Interviewer: The target is a DUF2867 domain-containing protein from an Actinomycetes bacterium.

Target sequence: MRSLLAEVLPRFDASEVHDVWVPAPPEVVFAAVKEVTLREVRLLLPLMALRGLPRLLARRPGFRPARSAPVLDAFLDVGFVLLGERPGAEIAVGTVGRFWRLAGNEPAALRTREDFVTFAEPGYAKAAMAFVVRPEQGGSRVVTETRVVGTSPDATRAFLRYWRAIRLGSGAIRRSWLAAIRRRAVRTR

Starting binder: LSRKERLKRFVLSVFSYFYHFYYMFYVKDNIDRGGDGNGERAREEAVRDFRLVFRLILRLFRRLR

Here is the predicted structure of the unmutated complex.
Amino acid sequence: MRSLLAEVLPRFDASEVHDVWVPAPPEVVFAAVKEVTLREVRLLLPLMALRGLPRLLARRPGFRPARSAPVLDAFLDVGFVLLGERPGAEIAVGTVGRFWRLAGNEPAALRTREDFVTFAEPGYAKAAMAFVVRPEQGGSRVVTETRVVGTSPDATRAFLRYWRAIRLGSGAIRRSWLAAIRRRAVRTR
Amino acid sequence: LSRKERLKRFVLSVFSYFYHFYYMFYVKDNIDRGGDGNGERAREEAVRDFRLVFRLILRLFRRLR
């Protein structure tokens, strides 16, 4: 059976893979993947506090995303698209954007998996992220993979330059995310 | 690269990746609340926020000499 990422983004210019073993049944672990919240991802807590500092100094009202919302729901809220789900086993989301920009990096207005798959307008990057849960000796393995492809050579070059600058931070945040999934699954097993 | 320079790169990398989500959420929230209509002010504010914090991080690492 092909992974969801192989179905929606078989060719890519960059990828990132992380995994963790979890001492819990796959159905509990997959529920944790879907339910883990922003506040449970420990690395994000100081980053969210730091982003409020300029507003405090400028005496402007801040905005606060719902920290009790599942991380994947927050992604869908800002314009990521559900690319598919195999209940208990796999879920994928994706987006199209110009991630290397300081401004104008919002997700493109896509509604469906087909919109993502067929998107070909030059000057963008298409990114897809999946979580896969499988049984493994006394527990489960969670694998997360992200794939990115540019829609034109200039977009690929711009994205790869950006990716080199942020890939360490991306890895740190993704490992913190997997750790939060593990903690939640263990708590609810 | 020295340990200090690796730590600086790491901190900036984490902040810059996080900023991506901050920008998205901030701009969307301001548009949804009926801010400046098309979100241009929110985008400018988000860029200013990024630059301020980025410069603060750089200043902190200069002081660690």

Designer: All structures and binding effects here are computed predictions, not measurements.

Interviewer: Does Y17F/M24L make the binder stronger or weaker?

Designer: Stronger, in the prediction, so it becomes the parent sequence. In the binder's first helix, F17 gives up tyrosine's hydrogen bond to target R174 but still lies against I166, G169, S170 and I173, a largely nonpolar surface that plausibly suits phenylalanine. L24 keeps target V78 and P107 and trades F80 for E106. Either mutation could be responsible.

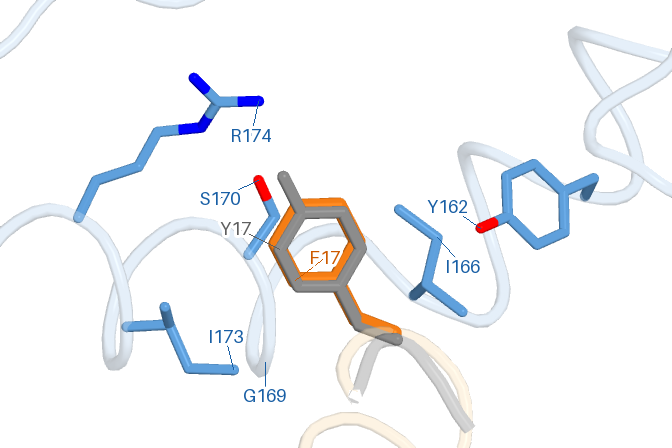
Y17F beside target I166, I173 and R174, with the old side chain gray, the new one orange and target residues blue. These views use one predicted model apiece and draw its polar contacts as dashes; the discussion ignores those that don't recur across predictions.

Interviewer: True or false: F10D/S16G/Y26K changes binding very little.

Designer: False; predicted binding deteriorates sharply, with no reliable placement on the target. D10 puts a charge where phenylalanine covered target A172, and glycine may loosen the first helix. Binder Y26 has no lasting contact in this parent's model, so its role is unclear.

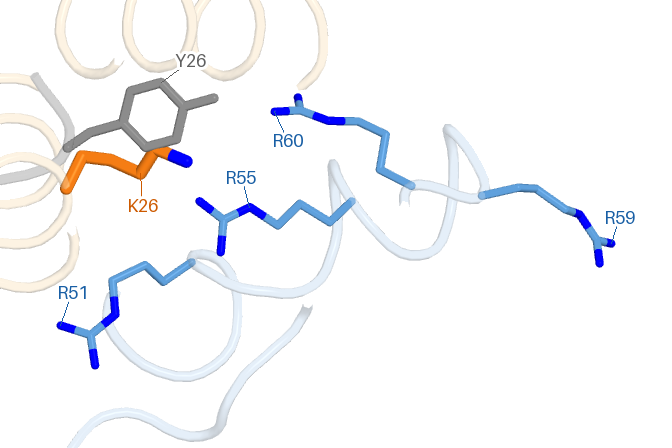
Y26K with target R51, R55, R59 and R60.

Interviewer: Is S13A/V14F/L24Y at least as good as the parent sequence?

Designer: No, it is predicted to fall far short, and its position is uncertain. Alanine cannot make S13's hydrogen bonds to the target backbone at A165, I166 and G169. The new rings may also crowd target L47 and I173 at position 14, and V78 and P107 at 24.

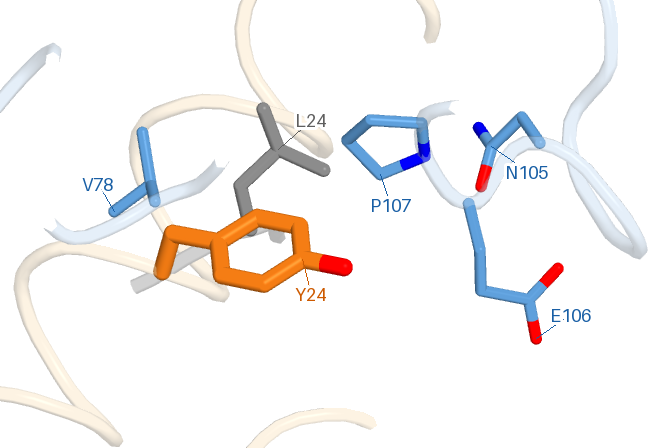
L24Y with target V78, N105, E106 and P107.

Interviewer: Imagine Y22W/L24E/V47N. How would its affinity compare?

Designer: Much lower, as computed, with no dependable complex. E24 brings an acid toward target V78 and the like-charged E106. N47, in the second helix, makes a greasy contact with target L102 and A103 polar, while W22 adds bulk at target R51. Any of these could hurt.

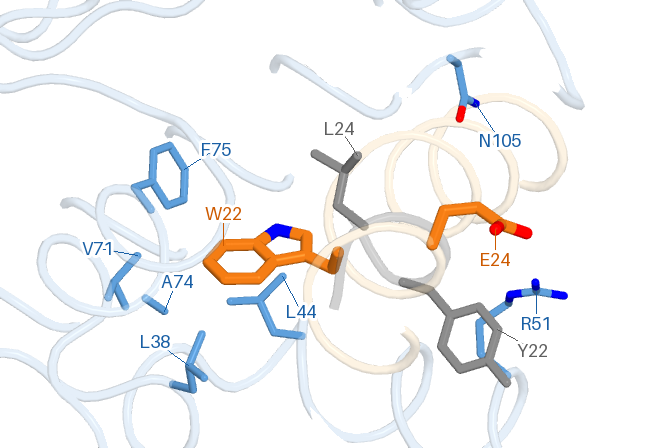
Y22W/L24E with target residues including R51, F75 and N105.

Interviewer: Is F15Y/L52I favourable for binding?

Designer: Yes, it is predicted to be, and both mutations carry forward. Binder F15 only grazed target L47, whereas Y15 rests on L50. Binder I52 settles on target P54, where leucine had no consistent contact. Better coverage of this nonpolar patch may explain the gain.

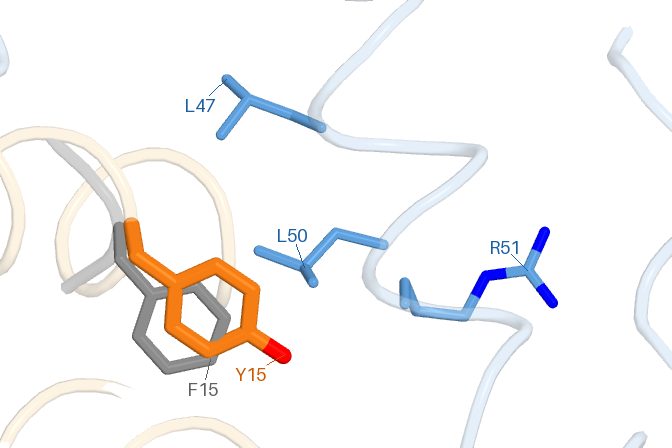
F15Y with target L47, L50 and R51.

Interviewer: Would R43Y/A46M bind better or worse than the parent sequence?

Designer: Far worse, the prediction says, and no clear binding arrangement emerges. Tyrosine cannot keep binder R43's salt bridge to target E106. Methionine adds bulk at a second-helix position that had no stable target contact.

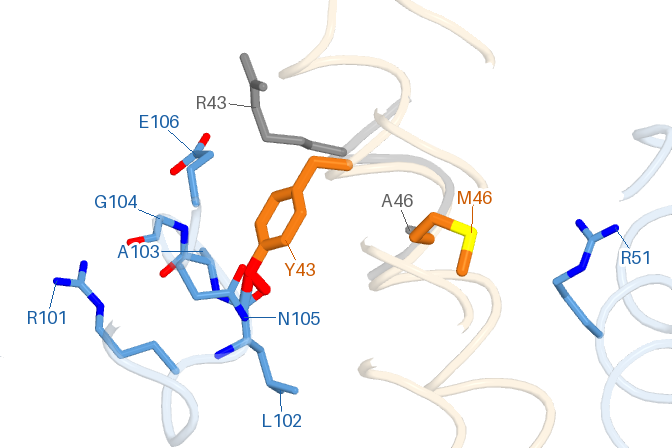
R43Y/A46M with target R51 and the stretch from R101 to E106.

Interviewer: Stronger or weaker with H20R/Y26M?

Designer: Much weaker in the model, which cannot place it reliably. Binder H20 nestled against target F99 and hydrogen-bonded to N105, where a long, charged arginine may fit poorly. M26 lacks the hydroxyl and ring that here engage target R55 and F63.

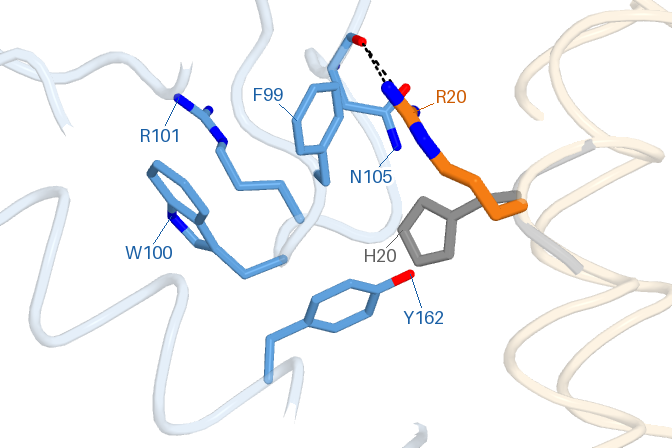
H20R with target F99, W100, R101, N105 and Y162.

Interviewer: True or false: Y26W/A46S leaves binding about the same.

Designer: False; predicted binding drops steeply. W26 lies against target R55, G62 and R64, but loses tyrosine's hydrogen bond to R55 and its contact with F63. Binder R48 also ends up near target R55, a possible repulsion. Position 46 still makes no regular contact.

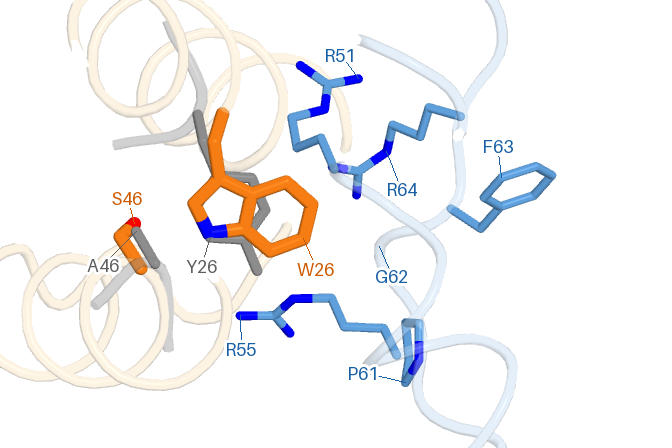
Y26W/A46S with target residues including R55, G62, F63 and R64.

Interviewer: Does V14L/G37E/F54V at least match the parent sequence?

Designer: Yes, it is predicted to surpass it, and becomes the new parent. L14 keeps target L47, G169 and I173 and also reaches L43, perhaps filling that hydrophobic space better. Binder F10 picks up target L168. Positions 37 and 54 stay off the interface, but could contribute through the binder's fold.

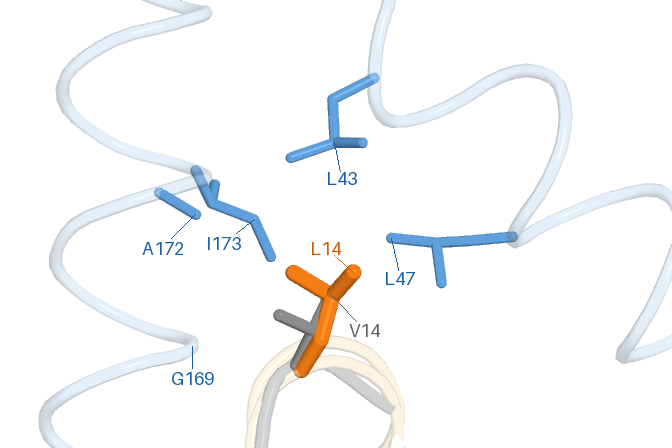
V14L with target L43, L47, G169, A172 and I173.

Interviewer: Suppose the only difference is L24A/V54A. What happens to affinity?

Designer: Expected affinity is much lower. The binder shifts: A24 touches target F75 and V78 but no longer P107, while A54 merely brushes L102. Binder F10 leaves target L168 and A172, and S13 loses its bond to A165. The smaller side chains may let the binder slip.

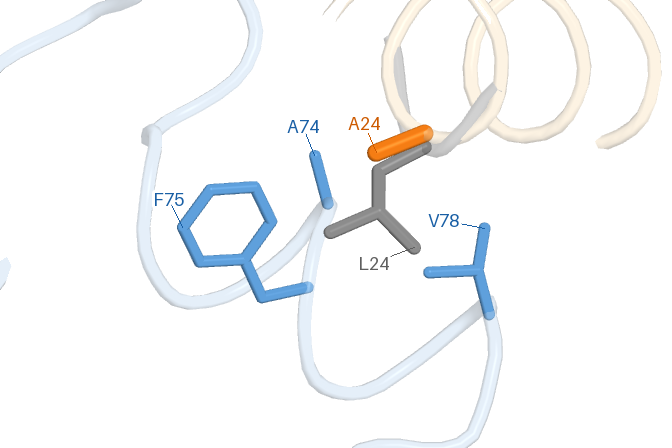
L24A with target A74, F75 and V78, the old binder overlaid on the new pose.

Interviewer: Is F18P/Y23R/R33W a favourable change?

Designer: No, it is predicted to be very unfavourable, with no trustworthy pose. Proline probably disrupts the first helix where F18 covered target L44, L47, M48 and R51. R23 removes a tyrosine that lay along the target's A103–E106 loop, hydrogen-bonding to G104 and E106. Any relief from removing binder R33's charge near target R64 appears insufficient.

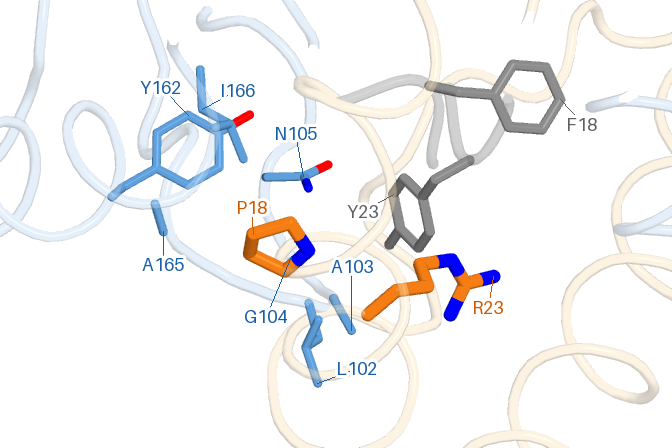
Y23R/F18P overlaid on the parent's pose, with target residues including L102, A103, G104 and N105.

Interviewer: Better or worse with K28Y/E45W?

Designer: Far worse, by prediction. Y28 still touches target D77 and V78 but forfeits lysine's salt bridge to D77. W45 only skims target R60, and binder positions 45 and 49 both lose their bridges to R55. The missing charge pairs are a likely cause.

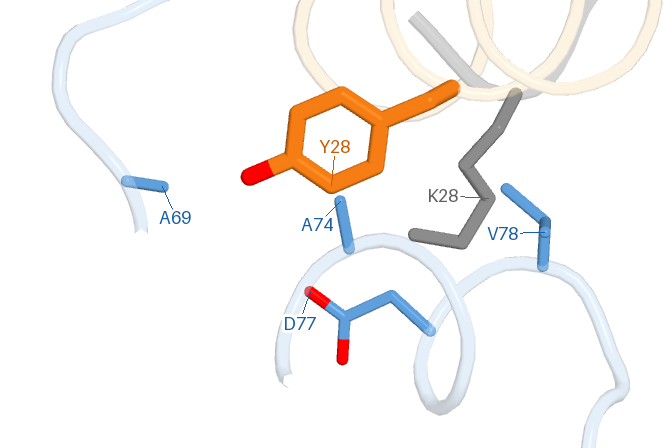
K28Y with target A69, A74, D77 and V78, the old binder overlaid on the new pose.

Interviewer: Is H20Y/F25M/E45Y stronger or weaker?

Designer: Weaker, as modelled. Y20 adds target F80 but loses the hydrogen bond to N105. M25 keeps target V78 while swapping A74 and F75 for F63 and P65. Y45 leans on target R60 in place of bridging to R55. The new packing seemingly fails to repay those losses.

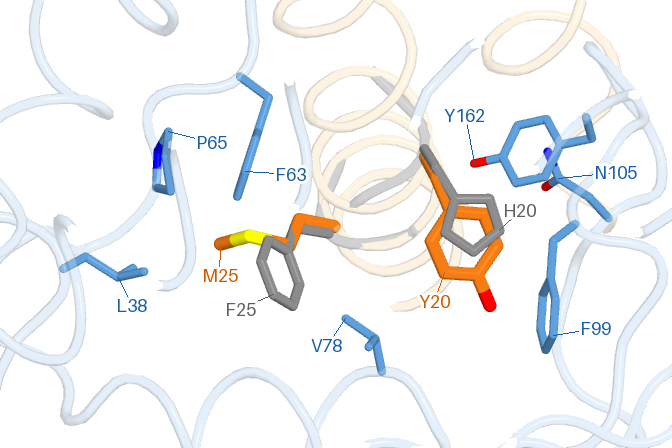
H20Y/F25M with target residues including F63, P65, V78, F99 and N105.

Interviewer: True or false: F18Y/I31R makes little difference.

Designer: False; predicted binding improves, and both mutations are kept. Y18 retains the ring's contacts with target L44, L47, M48 and R51 and adds a hydrogen bond to R51, which may be the benefit. Binder R31 comes just within reach of target E106, while H20 loses its bond to N105.

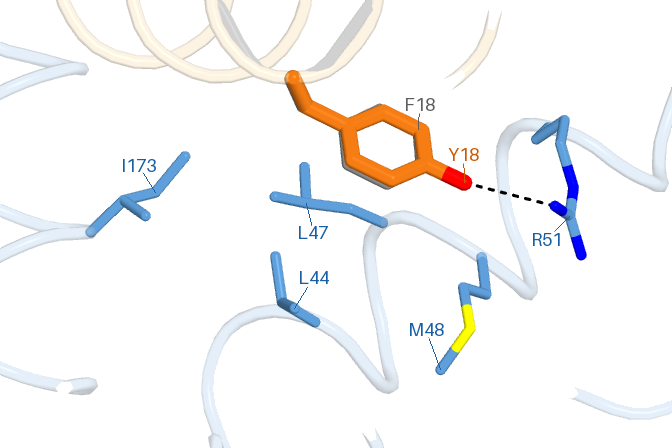
F18Y with target L44, L47, M48, R51 and I173.

Interviewer: Does Y18F/Y22E/R51F hold up against the parent sequence?

Designer: No, predicted binding falls well short. F18 drops the hydrogen bond to target R51. E22 forms a salt bridge with that arginine but abandons target F63. The binder's own F51 now meets target L102, while binder H20 leaves F99 and N105. The added contacts apparently cannot compensate.

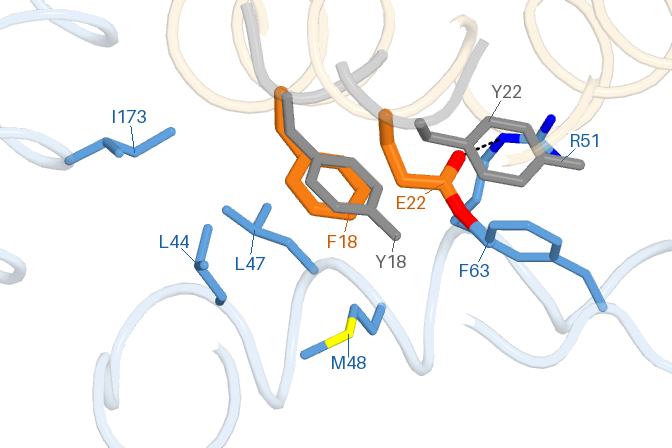
Y18F/Y22E with target residues including L47, R51 and F63.

Interviewer: Imagine Y15L/D49E. How does affinity compare?

Designer: It is predicted to be much lower. L15 hardly reaches target L47 and L50, whereas tyrosine covered L50 and R51, and binder Y18 loses its packing against target R51. E49 keeps target P54 and R55 and adds a salt bridge to R60, so the lost ring looks the likelier cause, though neither mutation appears alone.

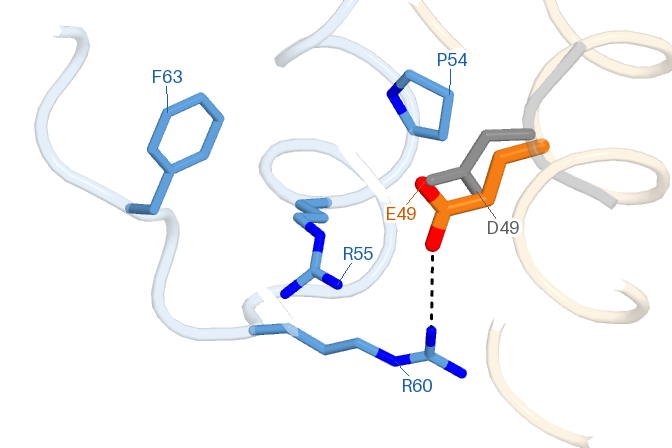
D49E with target P54, R55, R60 and F63.

Interviewer: Which design comes out best?

Designer: The one carrying V14L/F15Y/Y17F/F18Y/M24L/I31R/G37E/L52I/F54V. It is predicted to bind far better than the start, with a confidently modelled interface.

Final binder: LSRKERLKRFVLSLYSFYYHFYYLFYVKDNRDRGGDENGERAREEAVRDFRIVVRLILRLFRRLR

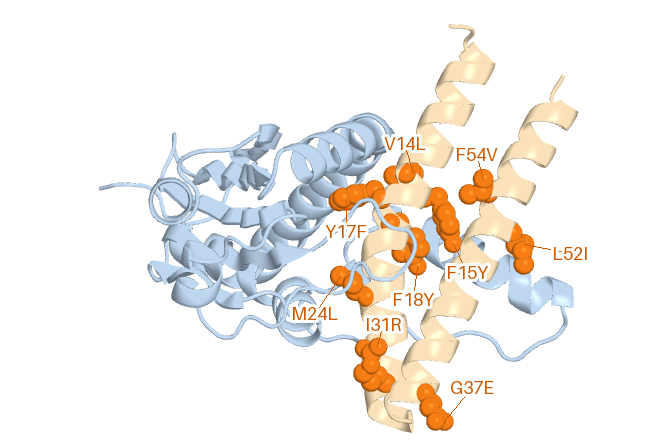
The final complex, with the target pale blue, the binder pale orange and side chains that differ from the start as orange spheres.

Interviewer: What does this target want from a binder?

Designer: Because mutations come in groups, single-position lessons are inferences. The predictions favor a first helix with hydrophobic F10, L14 and F17 against the target's helices, and a small hydroxyl at 13 to bond to their backbone. They favor tyrosines at 15, 18, 22, 23 and 26, whose rings pack and whose hydroxyls, at 18, 23 and 26, reach polar partners. Binder H20 suits target F99 and N105, with leucine at 24 and phenylalanine at 25 beside target V78.

In the second helix, they favor nonpolar V47 against target L102 and I52 against P54. Around the edge, they favor complementary charges: binder K28 by target D77, R43 by E106, and acids at 45 and 49 by R55. Avoid proline or glycine within the first helix, charges on nonpolar contacts, shrinking well-packed side chains, and trading salt bridges for bulky rings.